# Editing a minibinder against a CoA ester lyase

The target is a CoA ester lyase from Burkholderiales, or possibly one domain of it. The site spans several strands and their neighbouring helices and loops, which a 77-residue minibinder met with its own helices, a strand and a loop.

Target sequence: MQKSLQLQAAMTAEFGVCVFDVTLDCEDGAAVGAEAEHAALVAQLVRGAAPEARVAARVHPVNHPAFSGDVATIAGEAGHRLCHVMLPKCESVDDVLAAERALERAGARTLPLHVLIESPAAVQQAFAIAAHPRVQSLSFGLMDFVSAHAGAIPASAMGSVGQFEHPLVVRAKLEIASACHAHGKVPSHCVVTEFSDLAALRSAAQQACSRFGFTRMWSIHPAQIRPILEAFAPSAQDVDAAARVLLAAAQADWAPINFCGVLHDRASYRYFWQLLDRAQRTGSPVPEGVRHWFDDAASVFP

Starting binder: GDDDDSDFSRWRRELMFDLARSWLEFFGDDDDDDEDEDERLEEAYEEVKRIRFEIRAGLSLTFEEFLDLRNGRPVRR

Computed backbone of the complex, before any changes:
């Protein structure tokens, strides 16, 4: 954990903003019968992190015997140091409500939920789950999702290419991204398990962003972090075009403009703003004339 | 449990050890020659089970929130 947080701090210094969260897992890979000891360890590690560090924790599913103990320990002892709690195997809005009640009992009334959508039933409820005020993000759990189809989805659909081709997997991604964008929430893409194949990772991250509308992505290896940021970054040409339109719009006090024969108005300005904001957050250079606009954004969102 | 001999469980465990070796190479903890390589690998194995990264490349402010800040108005969230 210390090396992961040192990397986070180093990349925060490089990019001027924290570019990844570190999530501690209490669910998969924990020894059966040691759940309370693992939750206590996770709470201790979270409390030991620097105040500016972004650390999250994944608890057990709401129907697991360890769920209440996980939340009481981790959110109760360390909730003021967590950026969010990850709820795995969420099947419905009722599971979100149960997690919300557990967080409130632990005294963590403002702590956001991030929710894993990893079953067909959860995909059906993705819009309702994303609408909930406590929910900040939906993540796609590819391995558990595929495993919930009684063997009808082939193993190739879990690979870096097949996950963007298999119709049931593609549908799940589209529903999750759409549900998040409909409610101003954040869609987070699943891992690429081929951690030694950075070319496959870059291609998958480009598809996750540009074709599927994901704005966050999971990683199992620190070497994947920078390639994902690069794949999510807009092109230099798009950044330049966005900056030129927005500078002309600012001169017109954000009124409609004719720029190079094209009408631009408030809807165009929203789009180009989003492009420049992404460039800043991915470490892409932006023209000097617009860079200072994002200094205030950094001060509002730590 | 701990002694699951299924081909899937064995494959998953081997993948996690390969991941742990790759983490050790990335972080470059080579200045401590006293450490047992097997102990370093076991510690990394426990960390790769416990730790995930999530890259944040989404929006911070809407255009309307940016205009509110520029005009001295509070951001509505």
């Amino acid at each position: 954990m210390q090396k992961s947080l040192q990397l986070q701090a180093a990349m925060t210094a490089e990019f001027g903003v924290c570019v990844f969260d570190v999530t501690l897992d209490c669910e998969d890979g924990a020894a059966v019968g040691a759940e309370a000891e693992h939750a206590a360890l996770v709470a201790q590690l979270v409390r030991g992190a620097a105040p500016e560090a972004r650390v999250a924790a994944r608890v057990h599913p709401v129907n697991h015997p360890a769920f209440s103990g996980d939340v009481a320990t981790i959110a109760g002892e360390a909730g003021h140091r967590l950026c969010h709690v990850m709820l795995p195997k969420c099947e419905s809005v009722d599971d979100v409500l149960a997690a919300e009640r557990a967080l409130e009992r632990a005294g963590a009334r403002t702590l956001p939920l991030h929710v894993l959508i990893e079953s067909p039933a959860a995909v059906q409820q993705a819009f309702a789950i994303a609408a909930h005020p406590r929910v900040q993000s939906l993540s796609f759990g590819l391995m558990d999702f595929v495993s919930a189809h009684a063997g009808a989805i082939p193993a190739s659909a879990m690979g870096s290419v097949g996950q963007f081709e298999h119709p049931l997997v593609v549908r799940a991604k589209l529903e999750i991204a759409s549900a998040c964008h409909a409610h101003g929430k954040v869609p987070s893409h699943c891992v690429v398990t081929e951690f030694s194949d950075l070319a496959a990772l870059r291609s998958a991250a480009q598809q996750a962003c540009s074709r599927f509308g994901f704005t966050r992505m999971w990683s199992i290896h620190p070497a994947q972090i920078r390639p994902i940021l690069e794949a999510f970054a807009p092109s230099a040409q798009d950044v330049d075009a966005a900056a030129r339109v927005l500078l002309a719009a600012a001169q017109a006090d954000w009124a409609p403009i004719n720029f190079c024969g094209v009408l631009h108005d408030r809807a165009s300005y929203r789009y180009f703003w989003q492009l420049l904001d992404r460039a800043q957050r991915t470490g892409s250079p932006v023209p000097e004339g617009v860079r200072h606009w994002f200094d205030d954004a950094a001060s509002v969102f730590p | 449990g701990d002694d699951d001999d299924s081909d899937f469980s064995r494959w998953r465990r081997e993948l996690m050890f390969d991941l742990a070796r790759s983490w050790l190479e990335f972080f470059g903890d080579d200045d401590d020659d006293d450490e047992d390589e097997d102990e370093r690998l076991e510690e990394a194995y426990e960390e790769v089970k416990r730790i995930r990264f999530e890259i944040r490349a989404g929006l911070s402010l809407t255009f309307e929130e940016f205009l509110d800040l520029r005009n001295g108005r509070p951001v509505r969230r």

All structures and outcomes described here were computed, not measured. Each variant was built on the running best, initially the starting design, and its edits were carried forward only where stated.

## 1. E54M and R70K

Binder E54, on the strand, hydrogen-bonded to target S188 and salt-bridged R216; R70, in helix 3, grazed target W254. In silico, affinity declined relative to the running best. Methionine kept the strand pairing but lost those polar bonds, a possible cause; K70 remained peripheral.

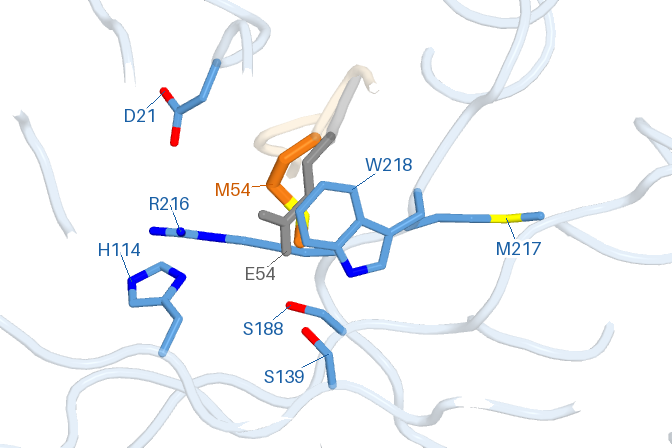
E54M near target D21, S188 and R216, with the old side chain gray, the new orange and target residues blue. Here and below, any dashes link polar atoms that lie close in one sampled model; only those that persist from model to model count as bonds in the text.

## 2. E54Q and R56G

Binder E54 also lay near like-charged target D21. Loop residue R56 salt-bridged D21 but approached target R54, R216 and R281. Predicted binding was stronger, and this variant became the running best. Glutamine kept the S188 bond, while glycine shed the arginine's side-chain contacts. Either edit may have relieved charge repulsion.

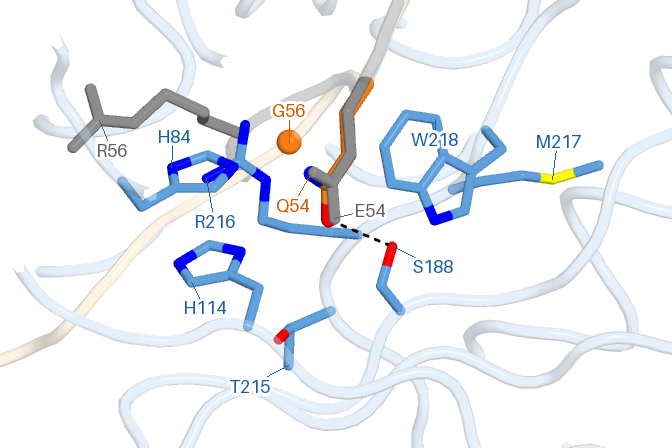
E54Q and R56G near target S188, T215 and R216.

## 3. T62Q and F63W

Binder T62 grazed target W273, while F63, in helix 3, nestled among target W254, R266, Y269, R270 and W273. This variant was predicted to bind more weakly. Q62 made no lasting contact, and W63 lost W254 and R266, suggesting that the larger ring fitted poorly.

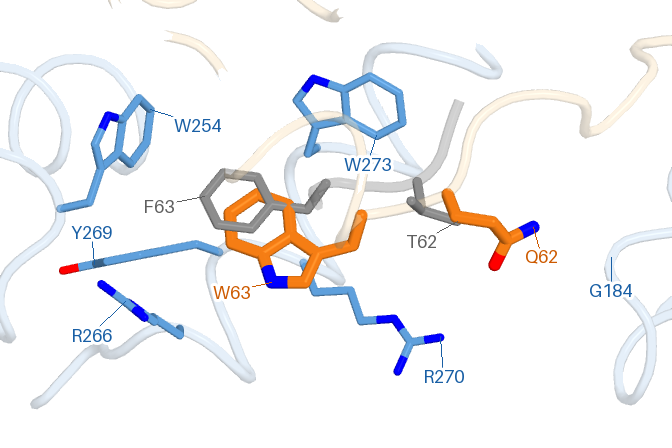
T62Q and F63W near target W254, Y269 and W273.

## 4. E47T and K49R

In binder helix 2, E47 hydrogen-bonded to the backbone of target M1, and K49 brushed target D25. In silico, affinity was on par with the running best. T47 lost its bond while R49 gained one to the backbone of target D28, perhaps an even trade.

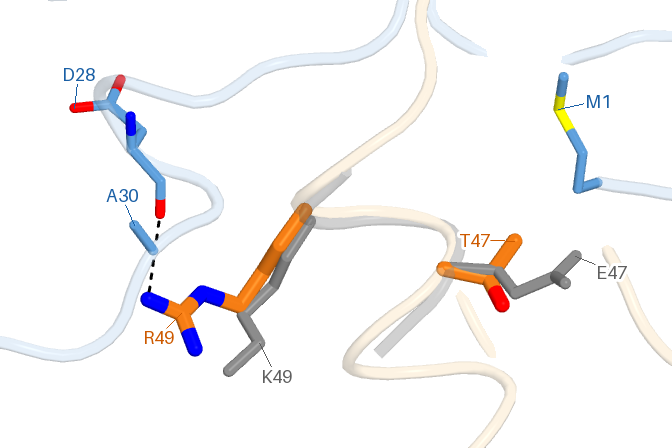
E47T and K49R near target M1 and D28.

## 5. S22L and F27D

In binder helix 1, S22 hydrogen-bonded to target H221, and F27 rested against target K3 and P222. Modelled binding was far weaker than that of the running best. Leucine touched H221 without hydrogen bonding, and aspartate scarcely reached K3. Both losses, one polar and one hydrophobic, could have contributed.

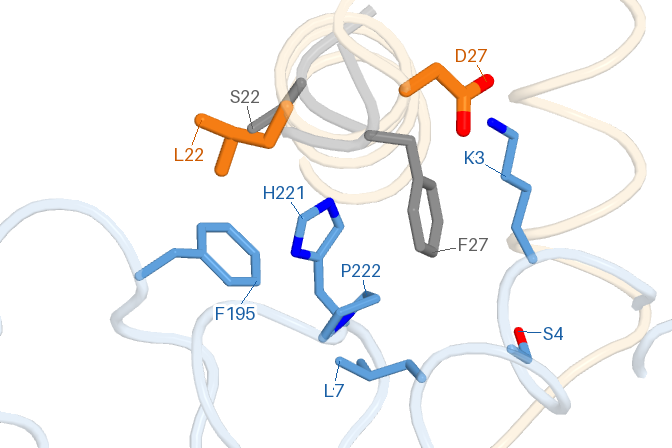
S22L and F27D near target K3, H221 and P222.

## 6. L61V and F66M

Binder loop residue L61 lay against target A297, V300 and F301; F66, in helix 3, met target W254, W273 and W293. This variant was predicted to bind more weakly. The shorter valine lost V300 and F301, and methionine lost W293, probably loosening this hydrophobic cluster.

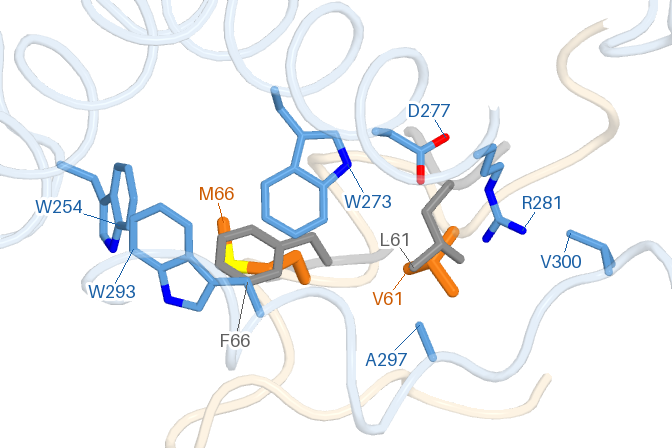
L61V and F66M near target W273, W293 and A297.

## 7. S60N and L67F

Binder S60, in the loop, skimmed target D277 and R281; L67, in helix 3, touched target W254. In silico, affinity declined sharply. N60 met R281 and F67 added target R266, but binder L61 and R77 lost target F301. Disturbed neighbours may have outweighed the local gains.

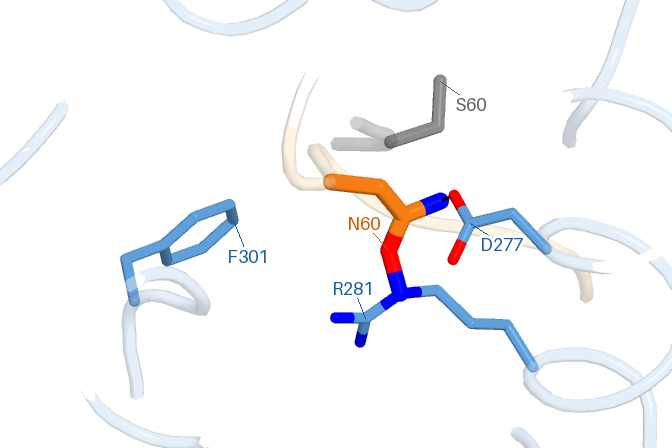
S60N near target D277, R281 and F301.

## 8. F27W and S60M

Binder F27 contacted target K3 and P222, whereas S60 made only glancing contacts. Computed binding was stronger, making this variant the running best. Tryptophan additionally reached target S4 and L7, and methionine lay along target D277 and R278. Either larger side chain may have helped by burying more surface.

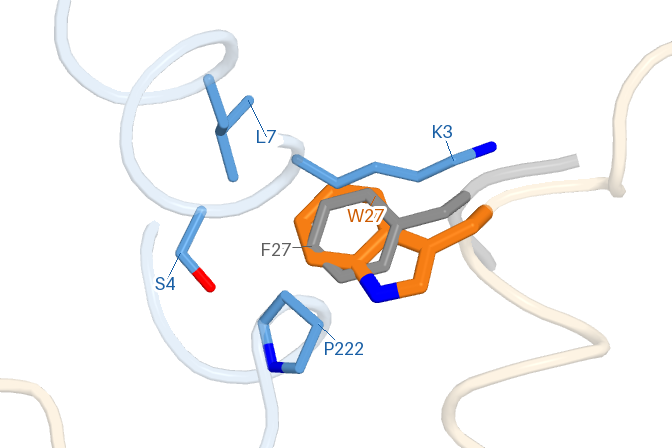
F27W near target K3, S4, L7 and P222.

## 9. D18N and F66W

Binder D18, in helix 1, grazed target F195, and F66 sat among the target's tryptophans. This variant was expected to bind more weakly than the running best. N18 stayed marginal. W66 kept its partners and added a hydrogen bond, but binder L61 lost contacts with target W273 and D277, possibly through crowding.

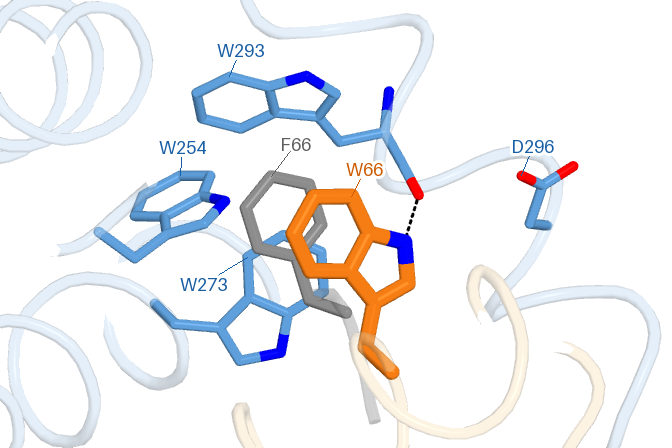
F66W near target W254, W273 and W293.

## 10. G1S and L15F

Neither the binder's terminal G1 nor L15, in helix 1, steadily touched the target. In silico, affinity matched the running best. S1 remained free, while F15 reached target T193, F195 and I220. The contacts do not explain why this brought no gain.

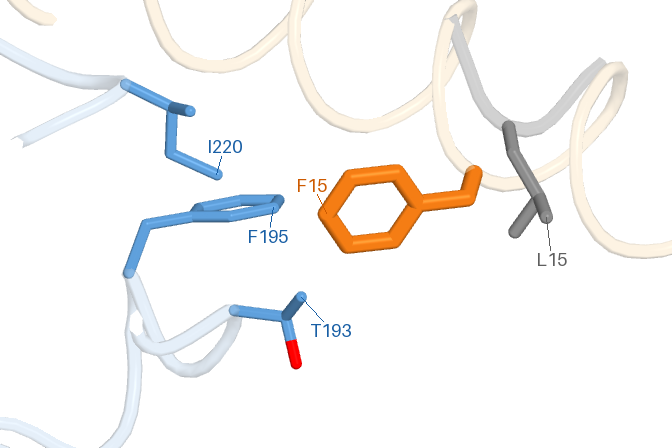
L15F near target T193, F195 and I220.

## 11. L15F and A57P

Binder L15 lacked a steady partner; loop residue A57 touched target R281 and bonded backbone to backbone with target T215. Predicted binding was on par with the running best. F15 packed as in the previous variant. Proline, lacking an amide hydrogen, lost the T215 bond, perhaps offset by rearranged bonds to target R216.

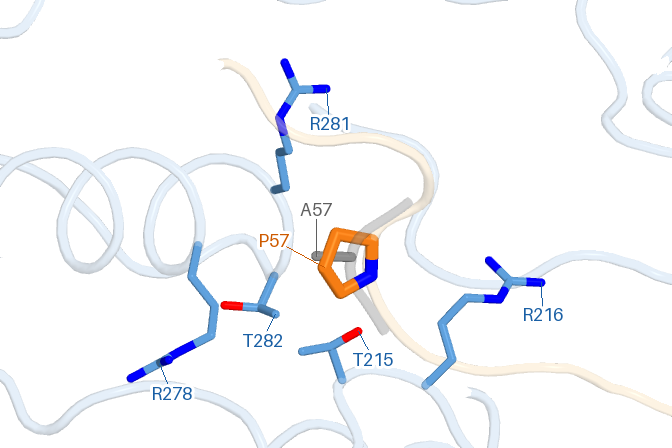
A57P near target T215, R216 and R281.

## 12. G1S and A57P

Binder G1 was free, and A57 contacted target T215 and R281. This variant was predicted to bind about as strongly as the running best. S1 found no partner, and proline again kept R281 without the T215 bond, suggesting that it was tolerated even without F15.

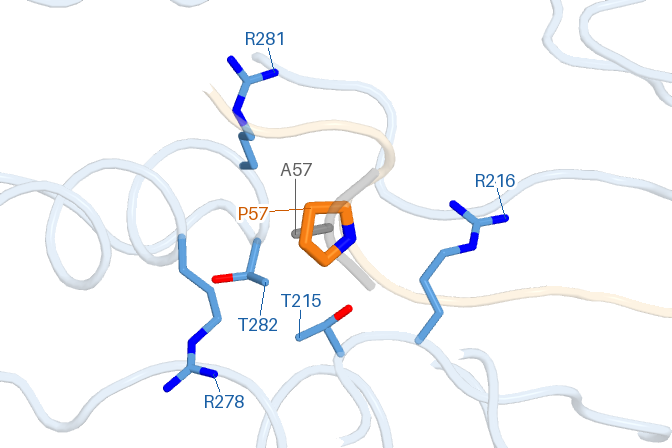
A57P beside target T215, R281 and T282.

## 13. E47D and I55V

Binder E47 bonded to target M1, while strand residue I55 nestled against target F20, I225, I228 and L229. In silico, affinity was essentially unchanged. Both shorter side chains kept these contacts, probably because each retained its chemical character.

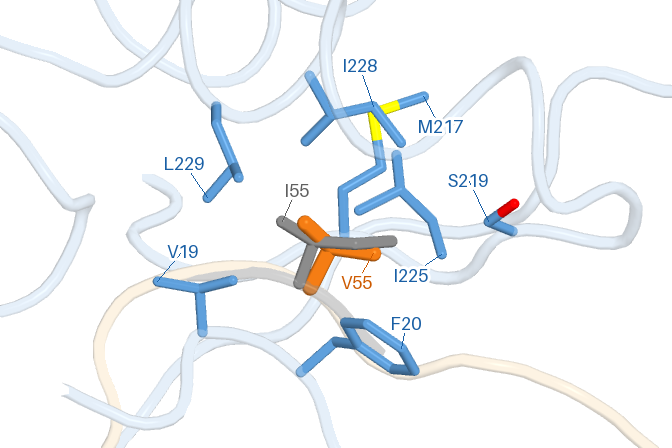
I55V near target F20, I225, I228 and L229.

## 14. E47R and F66Y

Binder E47 held the backbone of target M1, and F66 contacted target W254, W273 and W293. Modelled binding was weaker than that of the running best. Arginine lost the M1 bond; tyrosine hydrogen-bonded to W293 but lost W254. Charge reversal or a hydroxyl in the aromatic cluster could be responsible.

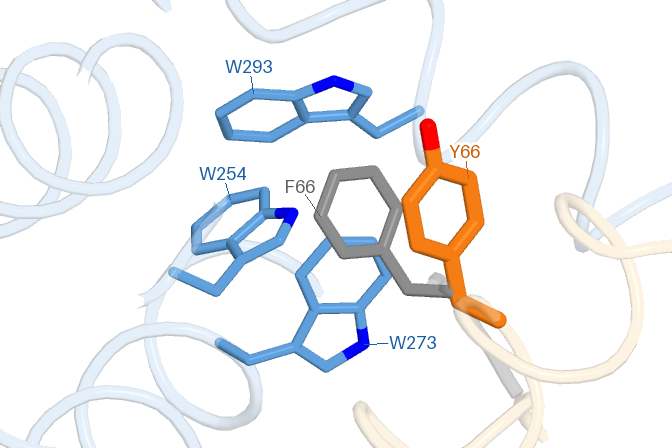
F66Y near target W254, W273 and W293.

## 15. R52H and L61I

Binder strand residue R52 lay across target W218 and I220, and L61 against target W273, S299 and F301. This variant was predicted to bind more weakly. Histidine lost I220, isoleucine exchanged packing against W273 and S299 for target A297, and binder Q54 lost its bond to target S188. Shorter reach or altered branching may have spoiled the fit.

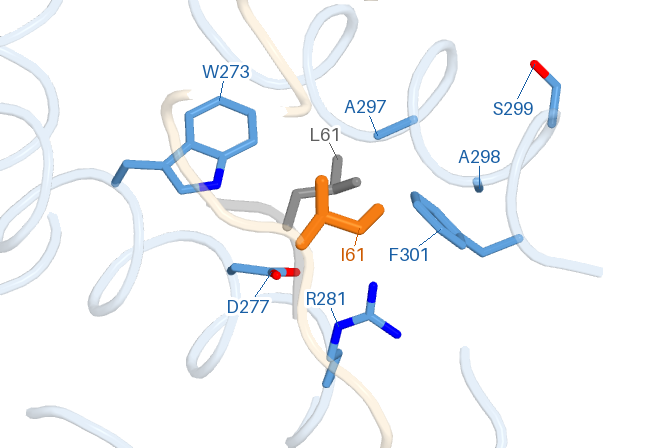
L61I near target W273, A297, S299 and F301.

## 16. M60N and T62M

In the binder's loop, M60 rested on target D277 and R278, while T62 skimmed target W273. In silico, affinity fell far below the running best. Neither replacement packed firmly, and binder R77 lost target F301. Both variants containing N60 fared badly, which casts suspicion on asparagine without isolating it.

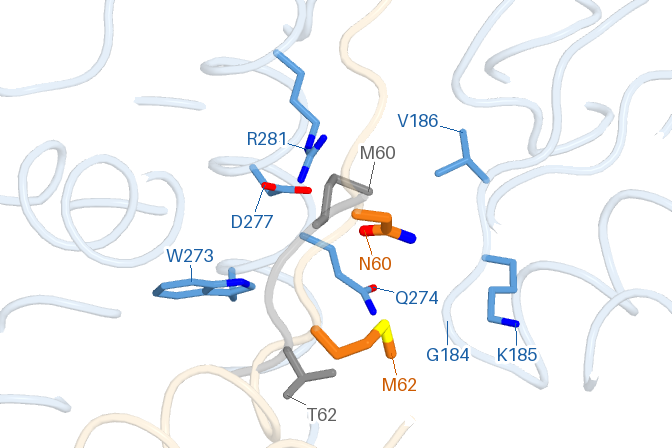
M60N and T62M near target W273, D277 and R281.

## 17. E47H and R77W

Binder E47 bonded to target M1; the terminal R77 bonded to the backbone of target G184 and touched F301. Computed binding was far weaker than that of the running best. Neither replacement held a steady contact, so losing these polar anchors is a plausible cause.

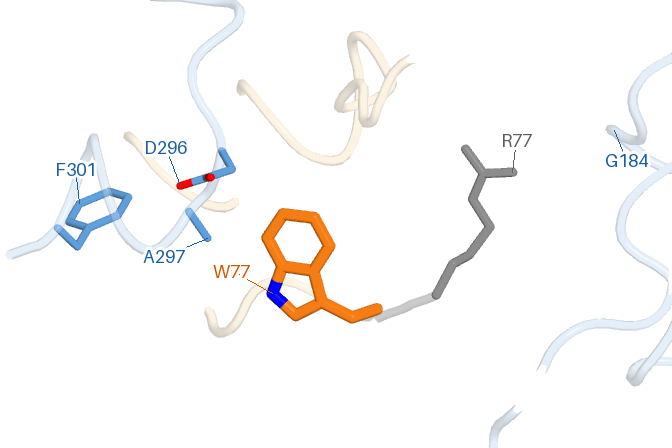
R77W near target G184 and F301.

## What this target wants from a binder

The best design overall was variant 8, carrying F27W, E54Q, R56G and S60M. It was predicted to bind more strongly than the start, with a confidently modelled interface.

Final binder: GDDDDSDFSRWRRELMFDLARSWLEFWGDDDDDDEDEDERLEEAYEEVKRIRFQIGAGLMLTFEEFLDLRNGRPVRR

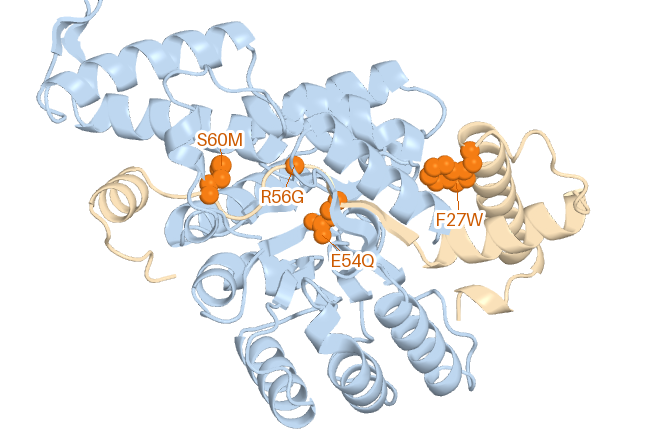
The final complex, with the target pale blue, the binder pale orange and changed side chains as orange spheres.

The predictions favored a binder strand, positions 52 to 55, paired with the target's backbone. It carried a long R52, an aromatic F53, a neutral polar Q54, and isoleucine or valine at 55, followed by glycine near the target's arginines. In helix 1, they favored a hydrogen-bonding S22 and a large aromatic at 27, alongside L19, W23 and F26, which covered the surface around target H221.

In the binder's loop and helix 3, the preferred set was methionine at 60, leucine at 61, and phenylalanines at 63 and 66 against the target's tryptophans, with arginine retained at 77. Binder positions 1, 15, 49 and 57 tolerated the edits tried, and 47 accepted aspartate or threonine.

The predictions disfavored variants that replaced binder L61, F63 or F66, and especially those carrying N60, S22L with F27D, or E47H with R77W. Because edits came in pairs, these preferences remain inferences. Throughout, an added contact alone did not ensure stronger predicted binding.